# A nanobody against a DUF1801 domain-containing protein

The target is a DUF1801 domain-containing protein from a Microbacteriaceae bacterium.

Target sequence: MRKLERDEAELYFDLIPKSQAEVLLDLRARLVKLAKAEEDLIISYQLPTIRVEGKNFLAFAAWKDFYSIYLLSGRLGEFIADELTQGDLDKSTLRFAWNERVTDKTLKLLIKAKKEELAAKAR

Starting nanobody, numbered sequentially like the target: QVQLVESGGGLVQAGDSLRLSCAASGRTSSIQVMAWFRQAPGKEREFVAAILRIDGSTYYADSVRGRFTISKDNAKNTVNLRMNSLKSEDTAIYYCAATNPPLVDDDDFEDIIDYWGQGTQVTVSS

Computed backbone of the complex, before any changes:
């Protein structure tokens, strides 16, 4: 799968409960601003994804009992585990209960680590 | 949290078939993609095939499409790779791989893999 049409990308948020959509749309807006990401929502296999400099950067999803942020790197979780102050980290997946709002401090940590990883690979 | 153990490797002749299996144990309910990668001597590890948990969709590298088949057995938490019409170019260590995101990325899929097996050797002689 590549980039979905804009109408198809917006459908993801229409198909989940309104309260979950509000959490994830807030998360999306904060990620776009903090990472200076493209505003286009790219869904790879129905997964909302933030892109930076033409690369998949972070993805996220709603599940019944939690939402997830995906680092899209199996090694990256190990580098940030000691600095994380919220969420349930499993390798490259960070999970939050629906009532646990991910903080800007946490988002900045994820963004910084991800940008450093991508910069290292480009060299 | 998740352990992957490959089996079924060995020495075969070109044109033969071989079946690899990967048994997953531990916290396997969080895994959304299982895959096979391979690494030939002196080369980088490369994607071979993947299967998604949610709908059973399969994906193949061009070099193996039509010859290899990935399948899963949810009851045993195993994924299999049936390799037909083997060529000497298929000689490699084959790695089982698994990841939590329900995502198969065309470009950097190896980067999103959460769990790797130890690998099993497949050698195809002329």
């Amino acid at each position: 799968m590549r980039k979905l049409e804009r109408d198809e990308a917006e459908l993801y948020f229409d198909l989940i409960p309104k309260s979950q959509a509000e959490v994830l749309l807030d998360l999306r807006a904060r990620l776009v601003k903090l990472a200076k990401a493209e505003e286009d929502l790219i869904i790879s296999y129905q997964l909302p994804t933030i892109r930076v400099e033409g690369k998949n950067f972070l993805a996220f999803a709603a599940w019944k009992d939690f939402y997830s942020i995906y680092l899209l790197s199996g090694r990256l979780g190990e580098f940030i585990a000691d600095e994380l102050t919220q969420g349930d980290l499993d390798k490259s997946t960070l999970r939050f209960a629906w009532n646990e709002r991910v903080t800007d401090k946490t988002l900045k940590l994820l963004i910084k680590a991800k940008k450093e990883e991508l910069a290292a690979k480009a060299r | 949290q998740v352990q992957l153990v490959e089996s079924g490797g060995g020495l075969v002749q070109a044109g033969d078939s071989l079946r690899l299996s990967c048994a997953a144990s531990g916290r396997t309910s969080s895994i959304q993609v299982m895959a096979w990668f391979r690494q030939a001597p002196g080369k980088e590890r490369e994607f071979v095939a993947a299967i998604l948990r949610i709908d059973g969709s399969t994906y193949y590298a061009d070099s193996v499409r039509g010859r290899f088949t990935i399948s899963k057995d949810n009851a045993k938490n195993t994924v299999n790779l049936r390799m037909n019409s083997l060529k000497s170019e298929d000689t490699a260590i084959y790695y089982c791989a698994a990841t939590n995101p329900p995502l198969v990325d065309d470009d950097d899929f190896e980067d999103i893999i959460d769990y790797w097996g130890q690998g099993t050797q497949v050698t195809v002689s002329s």

All structures and binding effects described here are inferred by computation rather than observed in experiments.

## The three CDRs and the target's D90–S92 stretch

S30G + L52Y + Y115H likely makes the nanobody a much looser binder than the starting design, which is the current lead. The model cannot place this candidate reliably. In the lead, S30 only grazes target D90 and R95, and L52 has no stable contact, while Y115 hydrogen-bonds to target D90 and rests against K91. The shorter histidine may not span both partners, though any of the three swaps could be responsible.

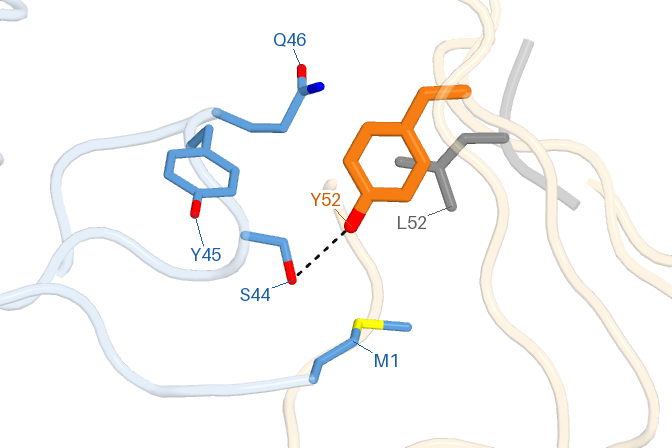
L52Y near target M1, S44, Y45 and Q46, with the old side chain in gray, the new one in orange and target residues in blue. Each close-up shows one of several predicted models, with close polar atoms joined by dashes; some don't hold up in repeat predictions, and the text doesn't count them.

Y59S + I113L + D114S sharply weakens predicted affinity, again leaving no trustworthy pose. Binder Y59 has no regular partner and I113 just brushes target G74, but D114 lies against target K91 and hydrogen-bonds to S92. Removing an acid beside that lysine is a plausible cause, although this candidate does not isolate it.

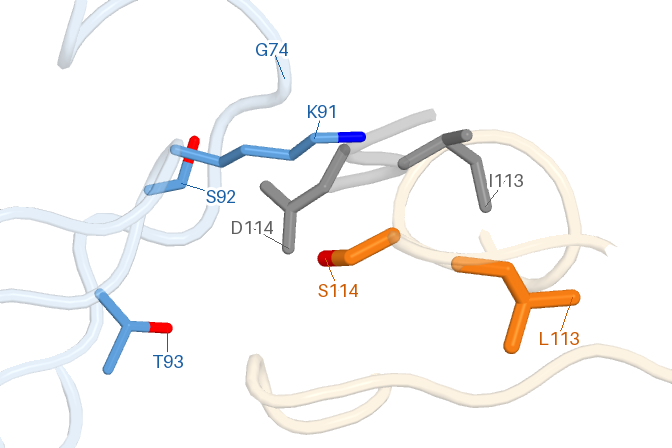
D114S and I113L with target G74, K91, S92 and T93.

In simulations of the complex, D55N binds about as favorably as the current lead. The aspartate in CDR2 has no lasting contact, whereas the asparagine hydrogen-bonds to target Y45. Meanwhile binder N100 loses its hydrogen bond to target D90, so the gain and loss may cancel. The swap is not kept.

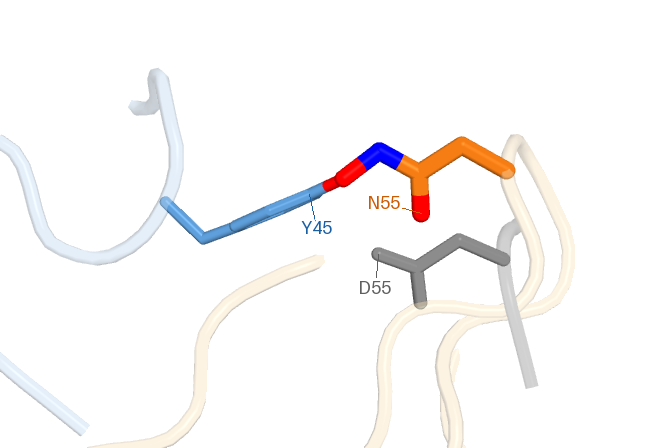
D55N beside target Y45.

Predicted affinity following R27H + D55F + N100W turns out far lower, and the complex is no longer well defined. Removing binder R27 ought to ease its repulsion with target R95, and D55 has no contact to lose. N100, however, hydrogen-bonds to target D90, and a bulky indole may not fit in its place. The other two swaps cannot be cleared of blame.

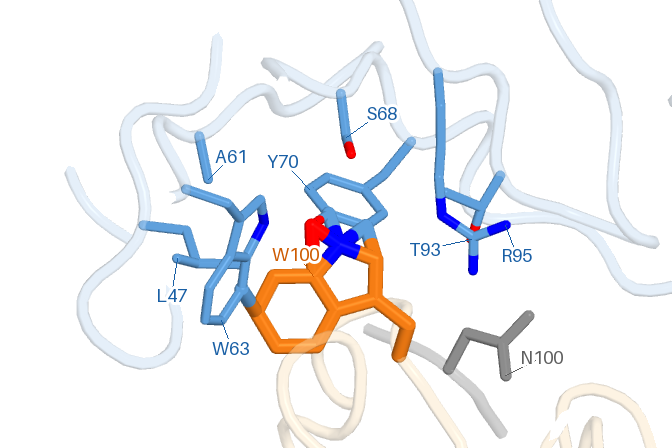
N100W among target L47, W63, Y70, T93 and R95.

In silico, Y115D should leave affinity essentially unaltered. The tyrosine's hydrogen bond to target D90 and packing against K91 give way to a salt bridge with K91. Nearby, binder N100 switches its hydrogen bond from target D90 to T93, and binder D114 trades its bond to target S92 for one from its backbone to K91. Binder D106 also picks up the backbone of target M1. This polar patch seems to allow alternative arrangements of similar value, and the lead keeps Y115.

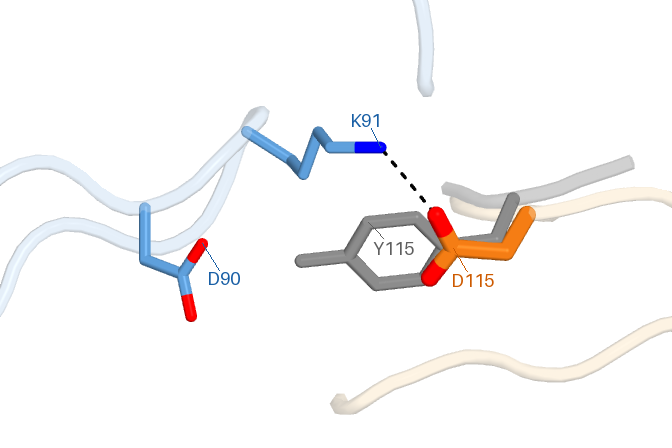
Y115D with target D90 and K91.

## CDR2 and the region of target Y45

S30N + L52W + D55M likely gives a far looser binder than the current lead, with no dependable placement on the target. The old contacts do not explain this, since S30 hardly reaches target D90 and R95, and neither CDR2 residue holds a partner. The larger side chains might crowd the neighboring loops.

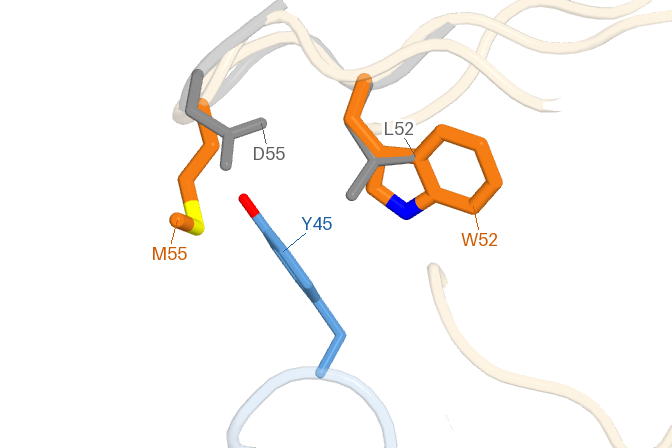
D55M and L52W near target Y45, with the variant overlaid on the earlier design's pose.

D55S leaves predicted affinity about where it is. Neither aspartate nor serine engages the target consistently, and binder N100 again lets go of target D90. This time no new bond compensates, which suggests that the N100 bond is worth little here. Position 55 tolerates the small polar residues tried, and D55 stays.

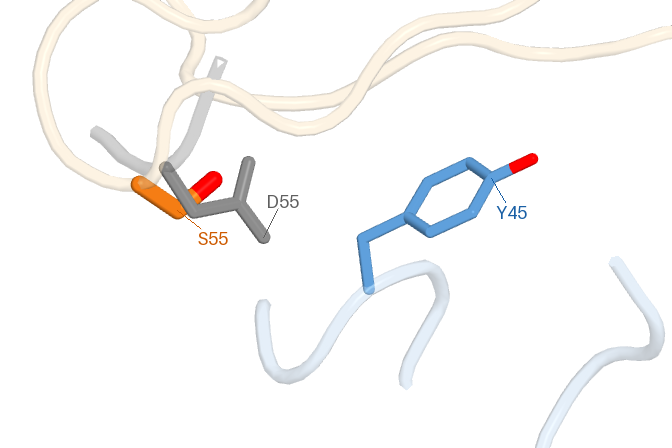
D55S near target Y45.

## CDR3 from target L47 to G74 and T93

The simulated L103Y + D111Y + Y115S variant binds far less favorably than the current lead and finds no convincing pose. Every swap alters a contact residue. Binder L103 packs against target L47, Y115 engages target D90 and K91, and D111 pairs backbone to backbone with target G74 while forming a salt bridge with K121. Tyrosine cannot supply that charge, but the loss may be shared among all three sites.

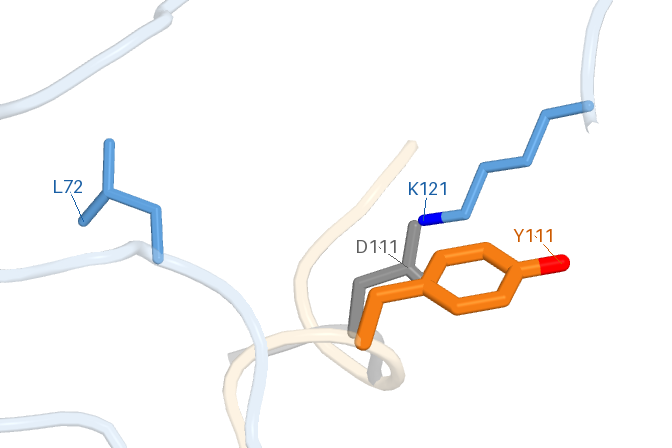
D111Y with target L72 and K121, the variant being overlaid on the earlier design's pose.

Computed affinity following I112A is lower, and the pose becomes uncertain. As a single swap, this is easier to read. Binder I112 sits against target L72, and alanine's methyl group is probably too short to maintain that hydrophobic contact. The lead retains isoleucine.

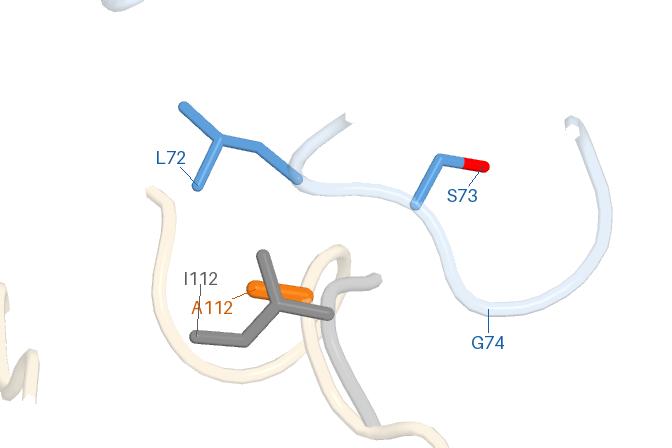
I112A beside target L72, S73 and G74.

In silico, L52G + L103I + D106W should raise affinity. Binder position 52 stays out of steady contact. I103 keeps the leucine's contact with target L47 and adds Y45. Where D106 lay against target R2, the tryptophan spreads over target S44, Y45 and N56, and its backbone hydrogen-bonds to Y45. Binder D114 loses its bond to target S92. Broader packing around Y45 may account for the gain, though no one swap can claim it. All three pass into the new current lead.

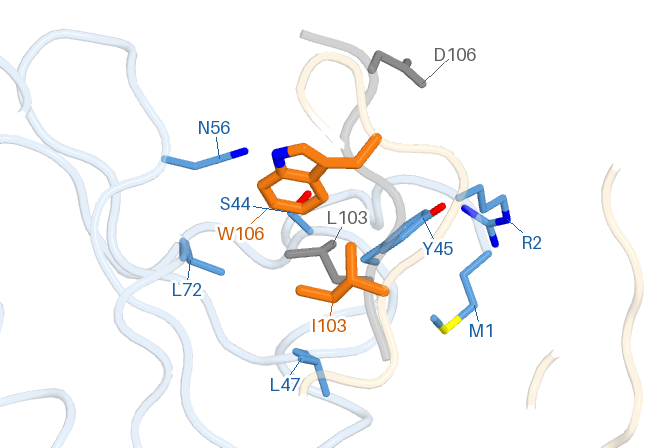
L103I and D106W with target R2, S44, Y45, L47 and N56.

D114E likely makes a much tighter binder than the current lead. The aspartate now only packs against target K91. Glutamate keeps that contact and hydrogen-bonds to the target backbone at S92 and T93, as well as to the T93 side chain. The charge is the same, so the extra methylene probably provides the reach that the carboxylate needs.

The neighbors adjust too. Binder S30 and N100 gain hydrogen bonds to target R95, and N100 settles against T93 while releasing the backbone of D90. This candidate becomes the current lead.

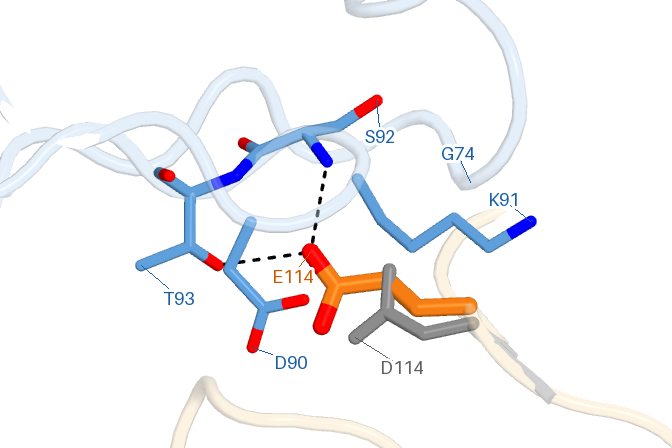
D114E with target G74, D90, K91, S92 and T93.

## The CDR3 contacts around target Y70

P101K + I103A + Y115R greatly weakens expected affinity, and no reliable complex emerges. In the lead, P101 lies against target Y70, I103 against L47, and Y115 against D90 and K91, with a hydrogen bond to D90. The swaps shrink a hydrophobic contact and add positive charges to a binder facing target K91 and R95. Either effect could contribute.

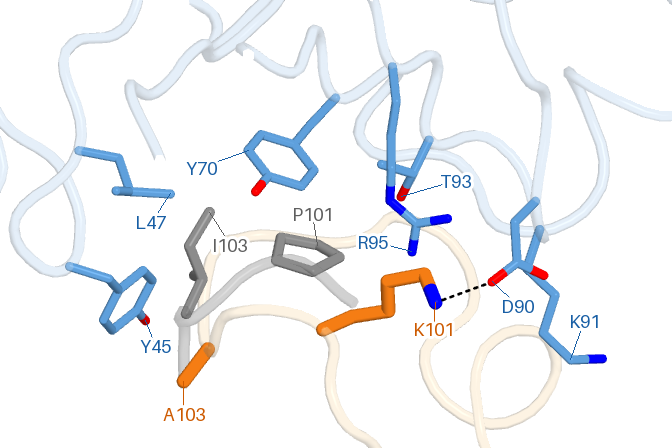
P101K and I103A with target Y45, L47, Y70, K91 and R95.

In simulations, I113L binds about as favorably as the current lead. Both isomers merely skim target G74, so their branching seems to matter little, and I113 stays. The result also makes I113L an unlikely culprit in the earlier Y59S + I113L + D114S candidate, although the background differs.

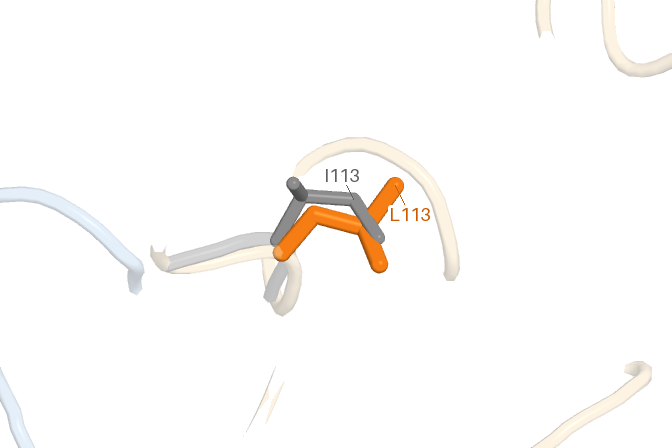
I113L, with no target residue close enough to be drawn.

Predicted affinity following P101V is essentially unchanged. Valine packs against target Y70 as proline does. The backbone of binder D107 gains a hydrogen bond to target Y45, while binder S30 loses its bond to target R95. A compact nonpolar side chain appears sufficient at 101, even without the proline ring. The lead keeps P101.

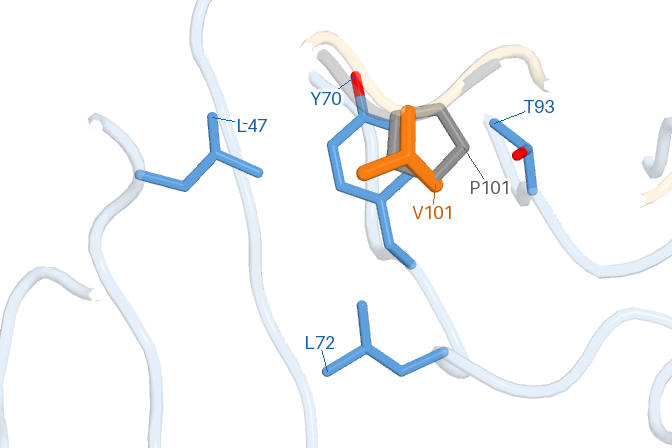
P101V with target L47, Y70, L72 and T93.

In silico, N100H + D105P + W106D should increase affinity. Binder N100 hydrogen-bonds to target D90 and R95 and touches T93. Histidine packs against target Y70, D90 and T93 and hydrogen-bonds to the latter two, giving up R95. Its flat, polar ring seems well suited to a site with both aromatic and hydrogen-bonding partners.

Binder D105 only brushes target Y45, and proline there makes no lasting contact. W106 has lost its steady contacts in the current lead, whereas the restored aspartate packs against target Y45 and hydrogen-bonds to it. Binder I103 slips off target L47. The gain could come from several of these changes, and all three swaps are carried into the new current lead.

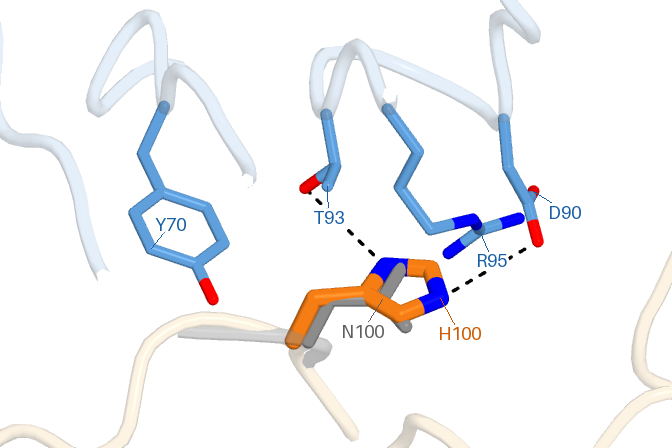
N100H with target Y70, D90, T93 and R95.

## Binder positions 100–102 and 114

M34S + H100N + E114D likely makes a far looser binder than the current lead. Binder position 34 has no consistent target contact with either residue. N100 still hydrogen-bonds to target D90, including its backbone, but lacks the histidine's contacts with Y70 and T93. D114 retains only the packing against target K91. Binder S30 gains a bond to target D90, evidently too little to compensate. The loss fits the earlier benefit of glutamate at 114, although H100N and internal changes from M34S may add to it.

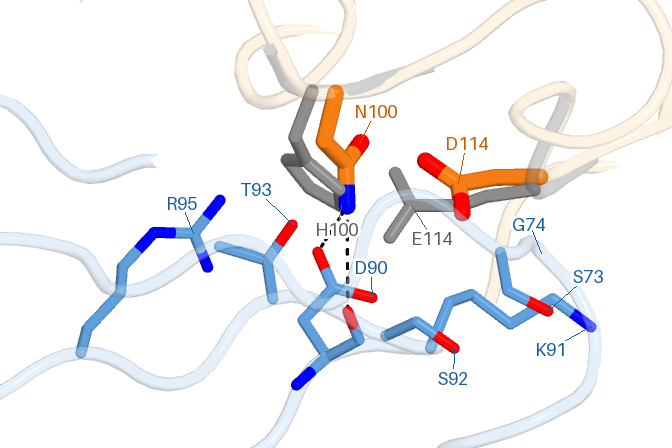
H100N and E114D with target D90, K91, S92, T93 and R95.

P101S + P102S + D108N severely weakens predicted affinity and leaves the pose unresolved. Binder P101 rests on target Y70, and P102 nestles among L47, W63 and Y70, while D108 scarcely meets target Y45. Serines offer less nonpolar surface and allow a more flexible loop. Since valine is tolerated at 101, either polarity there or the loss of P102 is a reasonable suspect, but neither is tested alone.

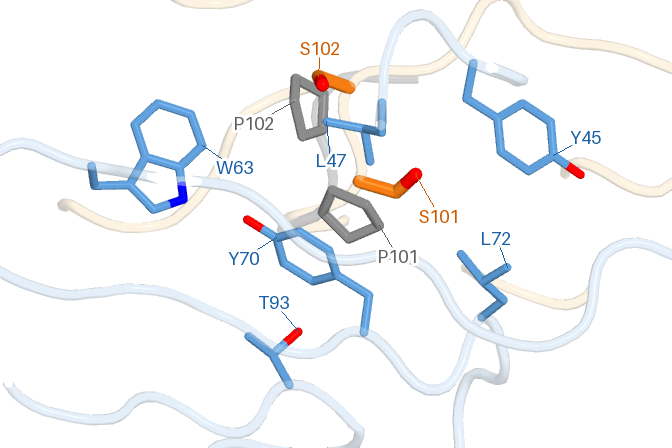
P102S and P101S with target L47, W63 and Y70, the variant being overlaid on the earlier design's pose.

In simulations, H100G + P101V + E114D binds far less favorably than the current lead. G100 only grazes target Y70 and T93, while V101 maintains the Y70 contact. D114 packs against target K91 and hydrogen-bonds to the side chain and backbone of S92, but misses T93. Binder S30 gains a bond to target D90, and binder I54 and P102 both come away from target W63. P101V made little difference in an earlier lead, which points toward the swaps at 100 and 114. As with M34S + H100N + E114D, a large predicted loss accompanies a weakened hold on target T93 from both positions.

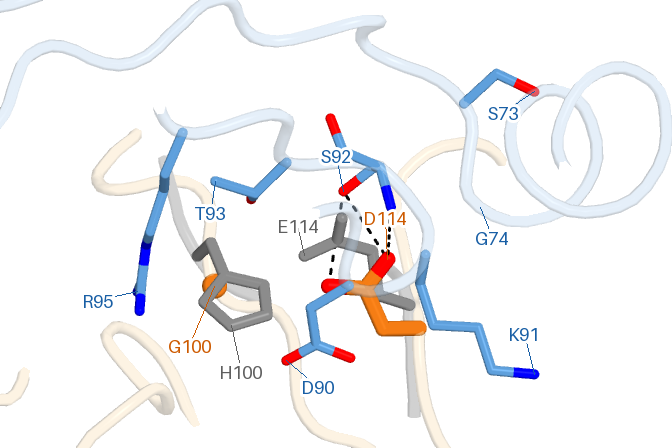
E114D and H100G with target D90, K91, S92, T93 and R95.

## What the target wants from a binder

The best design overall is the lead produced by N100H + D105P + W106D. It differs from the start by L52G + N100H + L103I + D105P + D114E, has a confidently modelled interface, and is predicted to bind far better.

Final sequence: QVQLVESGGGLVQAGDSLRLSCAASGRTSSIQVMAWFRQAPGKEREFVAAIGRIDGSTYYADSVRGRFTISKDNAKNTVNLRMNSLKSEDTAIYYCAATHPPIVPDDDFEDIIEYWGQGTQVTVSS

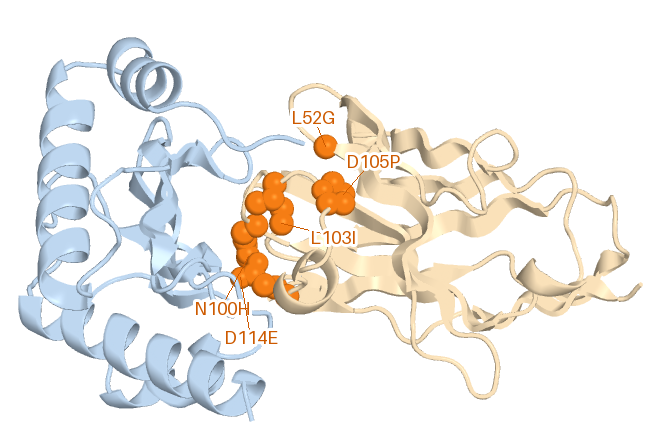
The whole final complex, with the target in pale blue, the binder in pale orange and side chains that differ from the start as orange spheres.

The predictions favor an interface carried mainly by CDR3. The clearest preference is for glutamate at binder 114, long enough to hydrogen-bond to target S92 and T93 while lying against K91. Histidine at 100 complements it by contacting target Y70, D90 and T93, though its contribution is never isolated. Binder 115 accepts either tyrosine, engaging target D90 and K91, or, in the starting background, aspartate paired with K91.

On the nonpolar surface, the models favor a compact proline or valine at binder 101 against target Y70, and retain P102 among target L47, W63 and Y70. Binder 112 needs more hydrophobic bulk than alanine, with isoleucine covering target L72 and Y45. Binder I103 and D106 also meet target Y45, V104 touches target M1, and Q32 and I54 flank target W63. Binder D111 keeps its links to target G74 and K121, while R27 pairs with target D88 despite sitting near R95. Binder positions 55 and 113 tolerate conservative swaps without predicted benefit.

The predictions argue against shortening the side chain at 112 or 114. More tentatively, because the evidence comes from combined swaps, they disfavor glycine or tryptophan at 100, polar or charged replacements for P101 and P102, aromatic residues at 52, and removal of the acid at 111.